The target is a putative quinol monooxygenase from Ectobacillus.

Target sequence: MIIIHATLTIDATKEALFLQEITPLLEASRAEEGNISYTLTKNAQKENEFIMVEVWKDLRAVSAHNTSTHFTAFSENARDFVIAPIELKMYEASTLK

Starting minibinder sequence: EELTEREEETVKIIKMMLKQMLKMIRRKKRRAKKKGNEDDEELIKALDKAEKAMIKLLKYLKKGDNIDFKEIIEILVKIMEMYLLL

Folding the sequences together gives this model.
């Protein structure tokens, strides 16, 4: 199981448009066979900071996501909203329950 | 030192992933050069940097000896950070 945290710093003046434009990405990503979850979060302690929290079955699923049309469509426009380099953390994990 | 069977399978997946991302990067670079925009010049530099990093990692993975799995993952994450904005 692969966990991804992608930290996005968004132009404050474009936050509403960003949230509108990212919705198709969220919906299509959750529909991918290998997706376990795909959740956009806002950092309550840092203005304009969002973290995409992603859980994938395996790295093959991550690869399929990174080359999907919904991902590449959003990434082409991401520079309009993102004002800092993206920070990405990736983990291999298993559920303890 | 030696890769586990799971890590070897992961390396195969990473090679495939890099090849697919390279195709996307090269296509975007050709498209950007065709337009000749000033903003496209900075994009072309970023695409070129990502391409060089992907090729370097692919060459490292093909060596076969002294492959460090943690190092592979660290470099892959850096490549993905670049790719997310391209």
């Amino acid at each position: 199981m692969i966990i991804i945290h992608a930290t996005l710093t968004i132009d404050a003046t474009k936050e509403a448009l960003f949230l509108q434009e990212i919705t198709p990405l969220l919906e299509a990503s959750r529909a991918e066979e290998g997706n376990i979850s795909y959740t956009l979060t806002k950092n309550a302690q840092k203005e304009n900071e969002f973290i995409m929290v992603e859980v994938w079955k395996d790295l093959r699923a991550v690869s399929a996501h990174n080359t999907s049309t919904h991902f590449t469509a959003f990434s082409e426009n991401a520079r309009d909203f993102v004002i800092a380099p993206i920070e990405l953390k990736m983990y291999e994990a298993s559920t303890l329950k | 030192e030696e890769l586990t069977e799971r890590e070897e399978e992961t390396v195969k997946i990473i090679k495939m992933m890099l090849k697919q991302m390279l195709k996307m990067i090269r296509r975007k670079k050709r498209r950007a050069k065709k337009k000749g925009n000033e903003d496209d010049e900075e994009l072309i530099k970023a695409l070129d940097k990502a391409e060089k990093a992907m090729i370097k990692l692919l060459k490292y993975l093909k060596k076969g000896d002294n492959i460090d799995f943690k190092e592979i993952i660290e470099i892959l994450v850096k490549i993905m950070e670049m790719y997310l904005l391209l």

All structures and outcomes here are computational predictions, not experimental measurements.

Should the binder edit Y83F be considered a downgrade from the starting design? Yes, it is a predicted downgrade, so Tyr83 stays. On the binder's third helix, Tyr83 rests against the target's Asn66 and Phe71 and hydrogen-bonds to the Asn66 backbone. Phenylalanine keeps the packing but lacks the hydroxyl for that bond, which probably explains the loss in this setting.

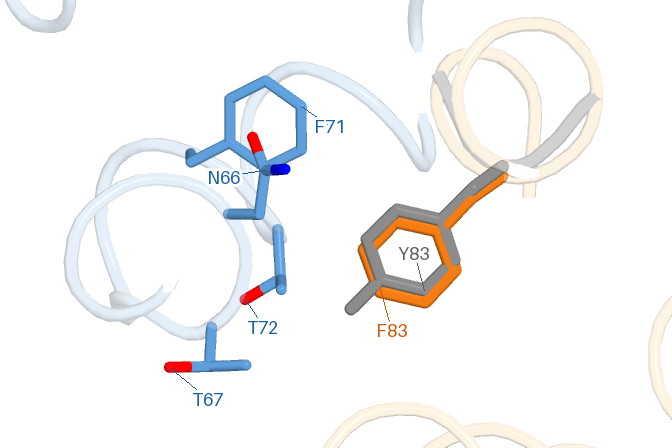
Y83F beside target Asn66, Thr67, Phe71 and Thr72, with the old side chain gray, the new one orange and target residues blue. The close-ups each come from a single predicted structure, whose polar contacts are dashed; some don't hold up in repeat predictions, and the text doesn't count them.

Suppose someone swaps in L86Q. Is that an upgrade for binding? No, it is modelled as a downgrade and is dropped. The binder's last residue, Leu86, grazes target Ser75 and Arg79, whereas glutamine finds no lasting partner. A nonpolar side chain may suit this edge better, though such faint contacts are thin evidence.

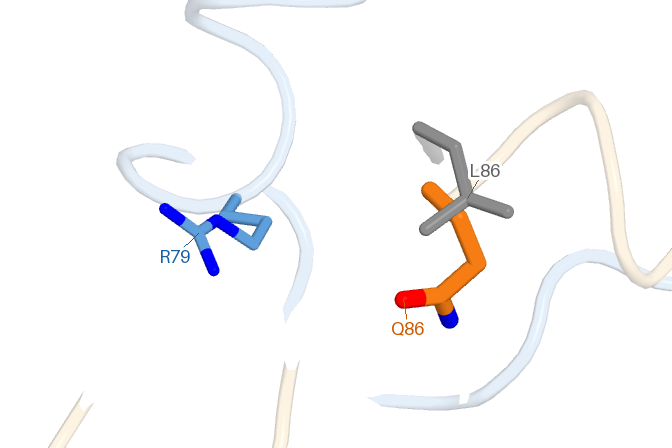
L86Q near target Arg79.

Is the effect of L84A on predicted affinity enhancing, neutral or detrimental? Enhancing, and this variant becomes the best design so far. Leu84, on the binder's third helix, presses against the target's hydrophobic Phe71, Ile86 and Leu88, while alanine only brushes Phe71, Ser75, Ala78 and Ile86. Elsewhere, binder Arg31 gains a salt bridge to target Glu76, and binder Glu81 settles against target Ile86. The smaller side chain may let the rest of the binder seat itself better.

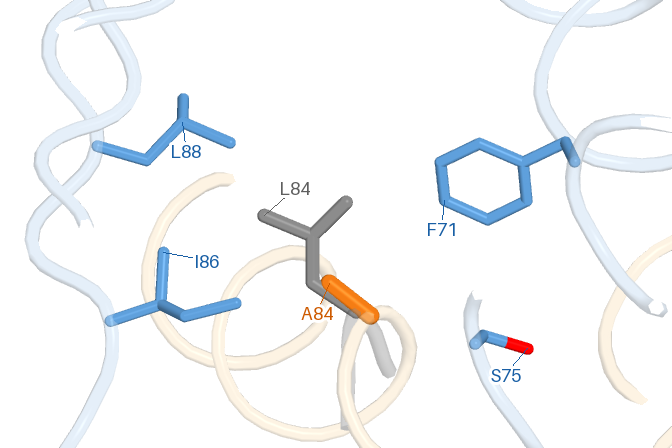
L84A among target Phe71, Ser75, Ile86 and Leu88.

Could M17N/M24I/Y83F cost the binder some of its grip? No, the predicted grip tightens, and all three edits join L84A in the best design so far. On the binder's first helix, Met17 lies against target Leu59 and Ser63; asparagine gives up Leu59 but hydrogen-bonds to target Ser63 and Asn66, a natural match for its amide. Binder Ile24 keeps methionine's contact with target Thr72 and adds Thr67. Binder Phe83 again loses the tyrosine's hydrogen bond, but now also reaches target Thr72.

Nearby, binder Gln20 trades a hydrogen bond to target Ser63 for packing against Thr67, and binder Lys28 and Leu86 gain hydrogen bonds to the target backbone at Thr72 and Ser75, respectively. No single edit can take the credit. Y83F hurts on its own in the starting design, so here it may be either useful or simply outweighed.

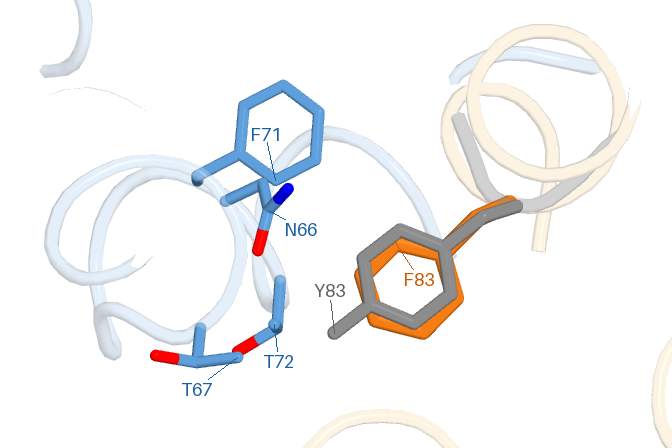
Y83F, one of this trial's edits, with target Asn66, Thr67, Phe71 and Thr72.

Does M16E help or hurt? Neither, by prediction, and it is not kept. Met16 on the binder's first helix only skims target Arg60. Glutamate forms a salt bridge with it, but binder Leu43 loses contact with target Arg79. The changes may offset each other, or the bridge may add little because that Arg60 already pairs with binder Glu9.

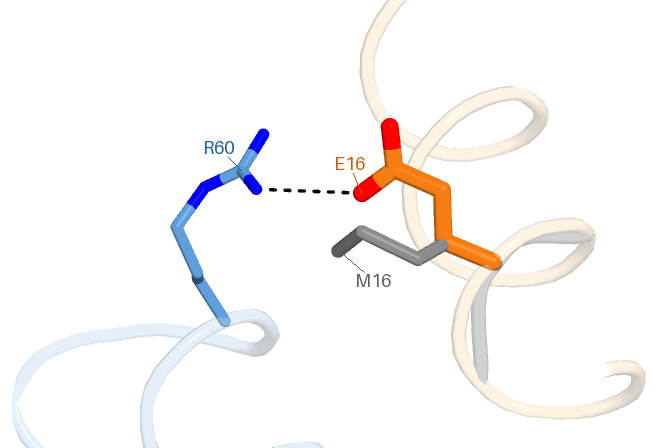
M16E next to target Arg60.

Should L76Y count as a downgrade from the best design so far? Yes, a large predicted downgrade. Leu76 on the binder's third helix has no stable contact with the target, and tyrosine just reaches target Ser63 and Met90. Although binder Lys28 gains a salt bridge to target Glu76, binder Ile14 and Gln20 lose their packing against target Leu59 and Thr67, and binder Asn17 loses its hydrogen bond to target Asn66. The bulky ring probably disturbs how the first helix sits.

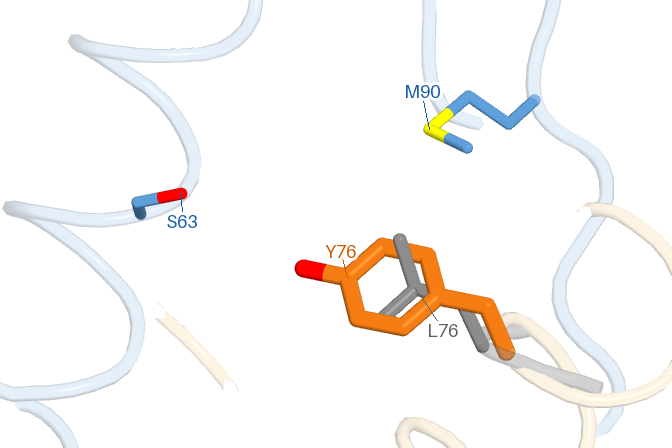
L76Y with target Ser63 and Met90.

If V77T/M80F/L86N is swapped in, is that an upgrade? No, it is a steep computed downgrade. In the best design so far, binder Val77 and Met80 cover target Leu88 and Met90, and binder Leu86 bonds backbone to backbone with target Ser75. The variant cannot be placed reliably on the target, so its contacts are unknown. A polar threonine and a rigid ring may fit the hydrophobic patch poorly, but the three edits cannot be separated.

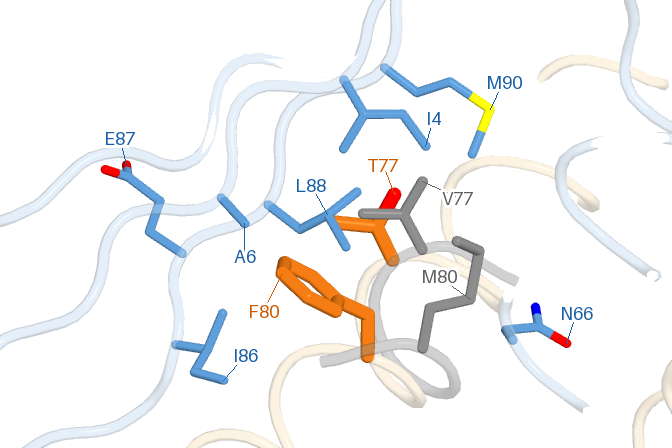
M80F and V77T, laid onto the earlier design's pose, near target residues including Ile4, Ile86, Leu88 and Met90.

How would you classify L86V for predicted affinity: enhancing, neutral or detrimental? Neutral, so the binder keeps Leu86. Its backbone hydrogen bond to target Ser75 gives way to valine's light contact with Ser75, Glu76 and Arg79, and binder Leu43 slips off target Arg79. Together with the earlier glutamine result, this hints that nonpolar character matters more here than exact shape.

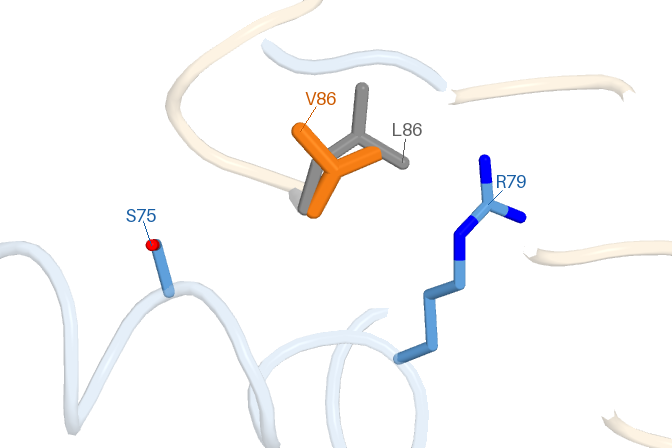
L86V beside target Ser75 and Arg79.

Might E9Y/K28R/E81N weaken the binder's hold? Yes, the predicted hold loosens sharply, and no dependable bound arrangement emerges. Before the edits, binder Glu9 pairs with target Arg60, and binder Lys28 hydrogen-bonds to target Thr72 and Ser75. Binder Glu81 lies along target Ile86, Glu87 and Leu88, bonding to the Leu88 backbone. Tyrosine removes a charge, arginine changes the bonding geometry and asparagine has a shorter reach; any of these could contribute.

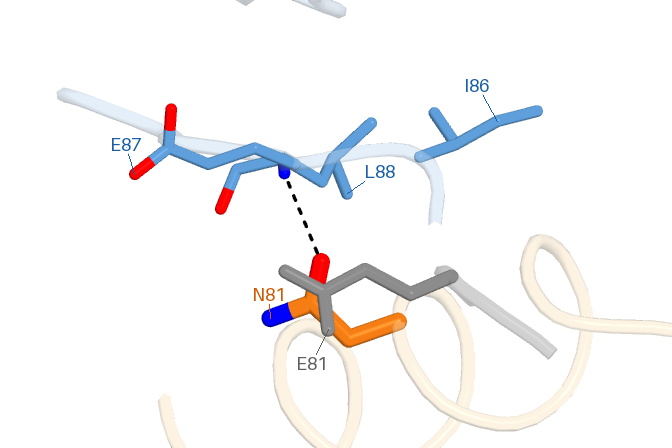
E81N alongside target Ile86, Glu87 and Leu88.

Does I44M/A50V/L76Y help or hurt? It hurts predicted binding. Positions 44 and 50 on the binder's second helix make no lasting target contact before or after. Binder Tyr76, unlike leucine, brushes target Leu59, Ser63 and Asn66, while binder Ile14 loses Leu59 and binder Asn17 loses its hydrogen bonds to Ser63 and Asn66. The resemblance to L76Y alone points to the tyrosine, though the contacts do not explain why this setback is milder.

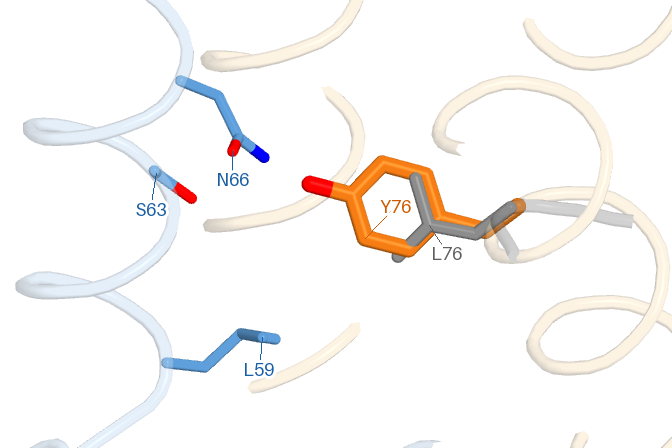
L76Y with target Leu59, Ser63 and Asn66.

Is the E38N variant a downgrade from the best design so far? No, it is essentially a lateral move in the predictions, and is not carried forward. Position 38 lies in a binder loop, where neither side chain engages the target. Binder Leu43 again loses target Arg79 at no clear cost, suggesting that this contact is dispensable.

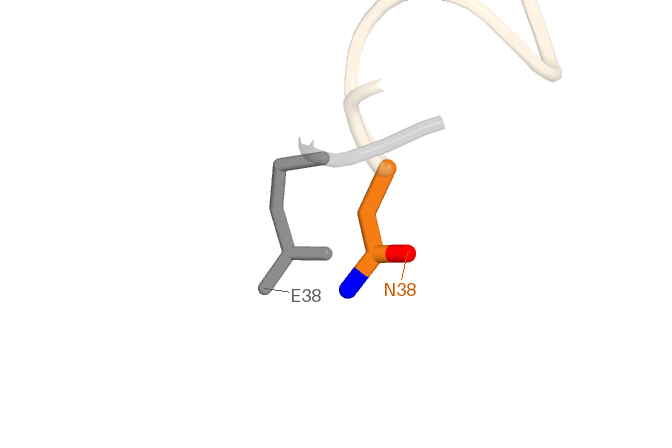
E38N, with no target residue close enough to be drawn.

Suppose R31M is introduced. Would binding improve? No, it is predicted to be far worse. Arg31 on the binder's first helix forms a salt bridge with target Glu76, which the long but uncharged methionine cannot make. The variant has no trustworthy placement, but as this edit stands alone, losing the charge pair is a likely cause.

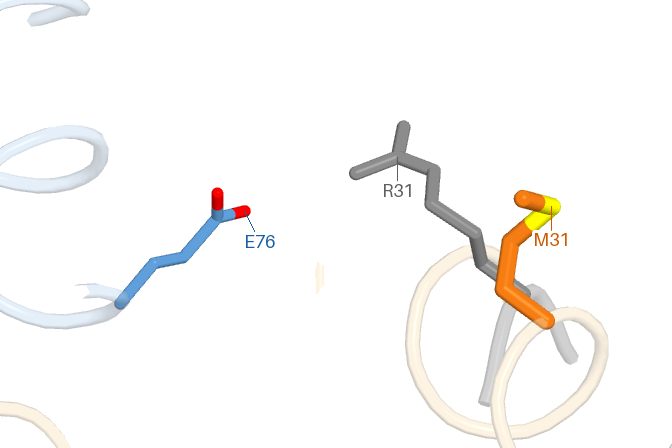
R31M near target Glu76.

Is F83V enhancing, neutral or detrimental for modelled affinity? Strongly detrimental. Binder Phe83 nestles against target Asn66, Phe71 and Thr72, and with valine the binder's position becomes uncertain. A short, branched side chain probably cannot fill the space that phenylalanine or tyrosine occupies, so hydrophobicity alone seems insufficient.

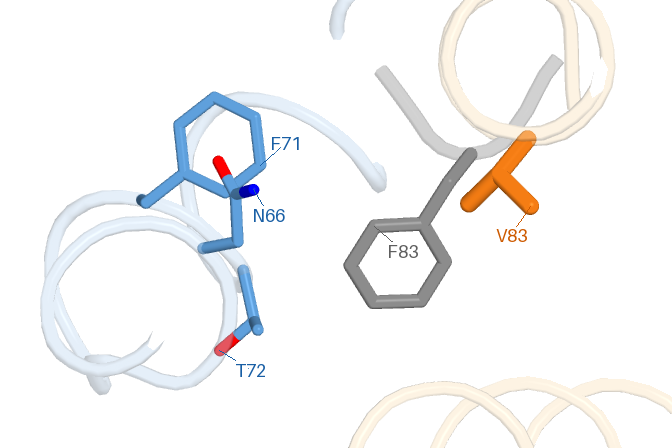
F83V among target Asn66, Phe71 and Thr72.

Could E9S/I14E/M16L loosen the binder's grip? Yes, greatly, according to the prediction, which yields no reliable new contacts. On the binder's first helix, serine cannot reproduce Glu9's salt bridge to target Arg60, and glutamate puts a charge where Ile14 meets the target's nonpolar Leu59. Both look more disruptive than replacing binder Met16, which only grazes target Arg60, but the trial isolates none of them.

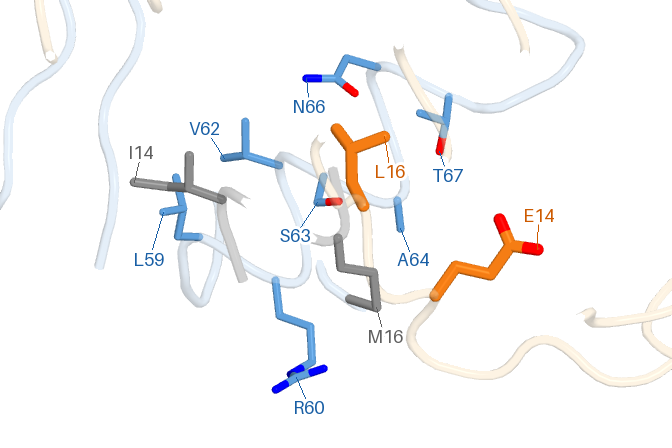
I14E and M16L, laid onto the earlier design's pose, near target residues including Leu59, Arg60 and Ser63.

Does L85A help or hurt? It hurts predicted binding badly. Leu85, at the end of the binder's third helix, sits against target Val82 and Ile86, whereas the alanine variant finds no convincing fit. Alanine is probably too short to cover this hydrophobic patch, even though the same edit helps at the neighboring binder position 84.

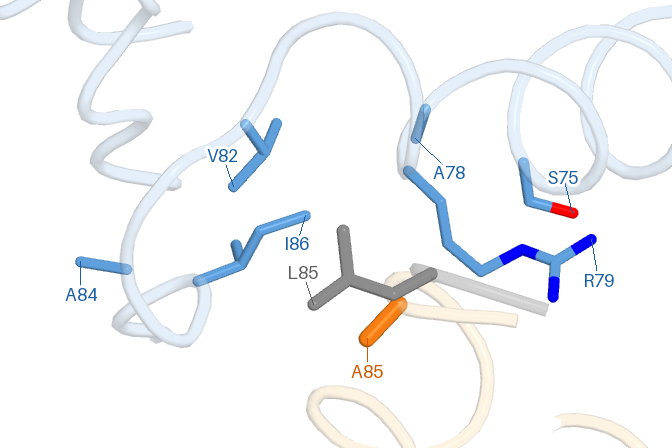
L85A with target Ser75, Ala78, Arg79, Val82, Ala84 and Ile86.

Should I13V/I14E/E42A be regarded as a downgrade? Yes, a severe computed one, with the bound arrangement left unresolved. Beforehand, binder Ile13 leans on target Leu59 and Arg60, binder Ile14 also meets Leu59, and binder Glu42 scarcely reaches target Arg79. Shrinking one isoleucine and charging the other may spoil the cover over target Leu59. I14E appears in two large setbacks, making it a suspect, but it is never tested alone.

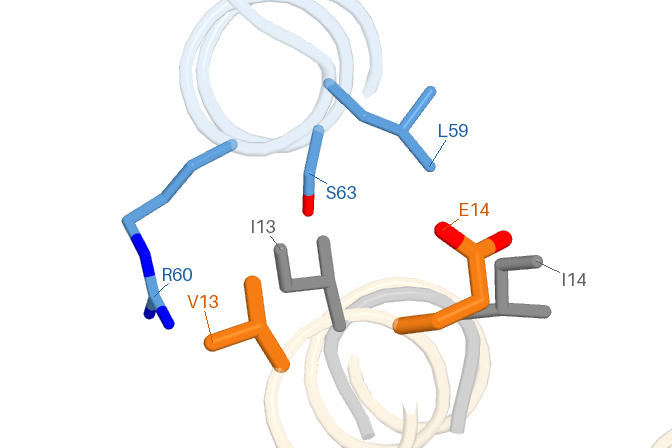
I14E and I13V, laid onto the earlier design's pose, with target Leu59, Arg60 and Ser63.

Would swapping in R6K/K15R/K49E be an upgrade? No, it is a major predicted downgrade, and the variant's contacts cannot be trusted. Arg6 on the binder's first helix forms a salt bridge with target Glu92, while binder Lys15 and Lys49 have no regular target partner. Lysine keeps arginine's charge but may lack the reach or geometry for that bridge. The other edits, especially the charge reversal on the second helix, could act indirectly, so the cause remains open.

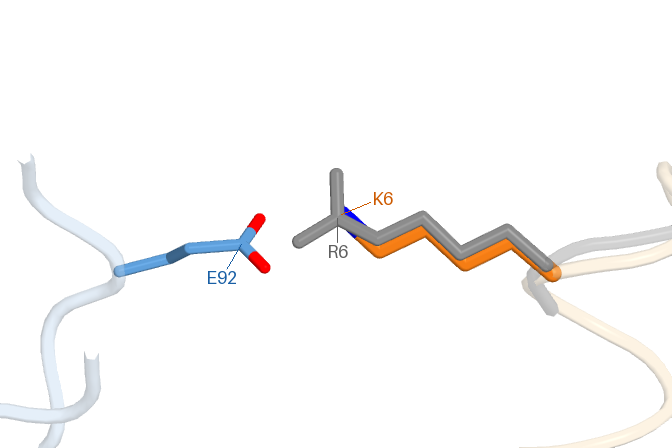
R6K, laid onto the earlier design's pose, near target Glu92.

The best design overall carries M17N/M24I/Y83F/L84A. Its interface is modelled with confidence, and it is predicted to bind far better than the starting design.

Final sequence: EELTEREEETVKIIKMNLKQMLKIIRRKKRRAKKKGNEDDEELIKALDKAEKAMIKLLKYLKKGDNIDFKEIIEILVKIMEMFALL

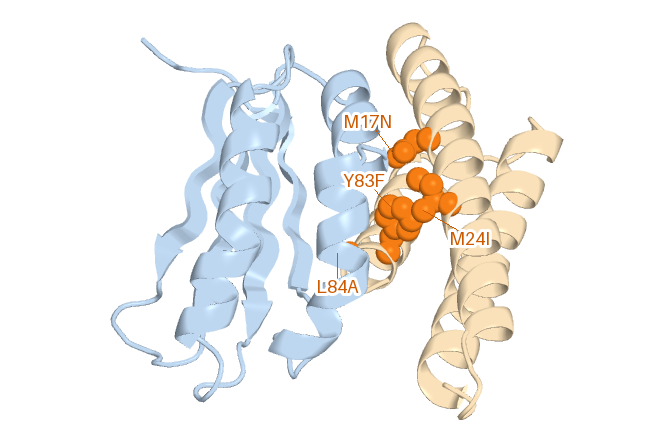
The whole final complex, with the target pale blue, the binder pale orange and the side chains that differ from the start as orange spheres.

Against this target, the predictions favor an interface carried by the binder's first and third helices. On the first, they favor charged Arg6, Glu9 and Arg31 opposite target Glu92, Arg60 and Glu76, with the clearest evidence for Arg31. Hydrophobic Ile13 and Ile14 cover target Leu59, and Gln20 and Ile24 meet target Thr67. Polar Asn17 bonds to target Ser63 and Asn66, and Lys28 to target Thr72 and Ser75, though none of these packing and hydrogen-bonding residues is tested singly.

On the binder's third helix, the predictions favor nonpolar Val77 and Met80 over target Leu88 and Met90, and Glu81 bonded to the target's Leu88 backbone. They also favor an aromatic ring at binder position 83 against target Phe71, a small residue at 84, and a large hydrophobic one at 85 against target Val82 and Ile86. They argue against removing the charge at binder position 31, shrinking 83 or 85, placing tyrosine at 76 or glutamine at 86, and, less certainly, putting a charge at 14.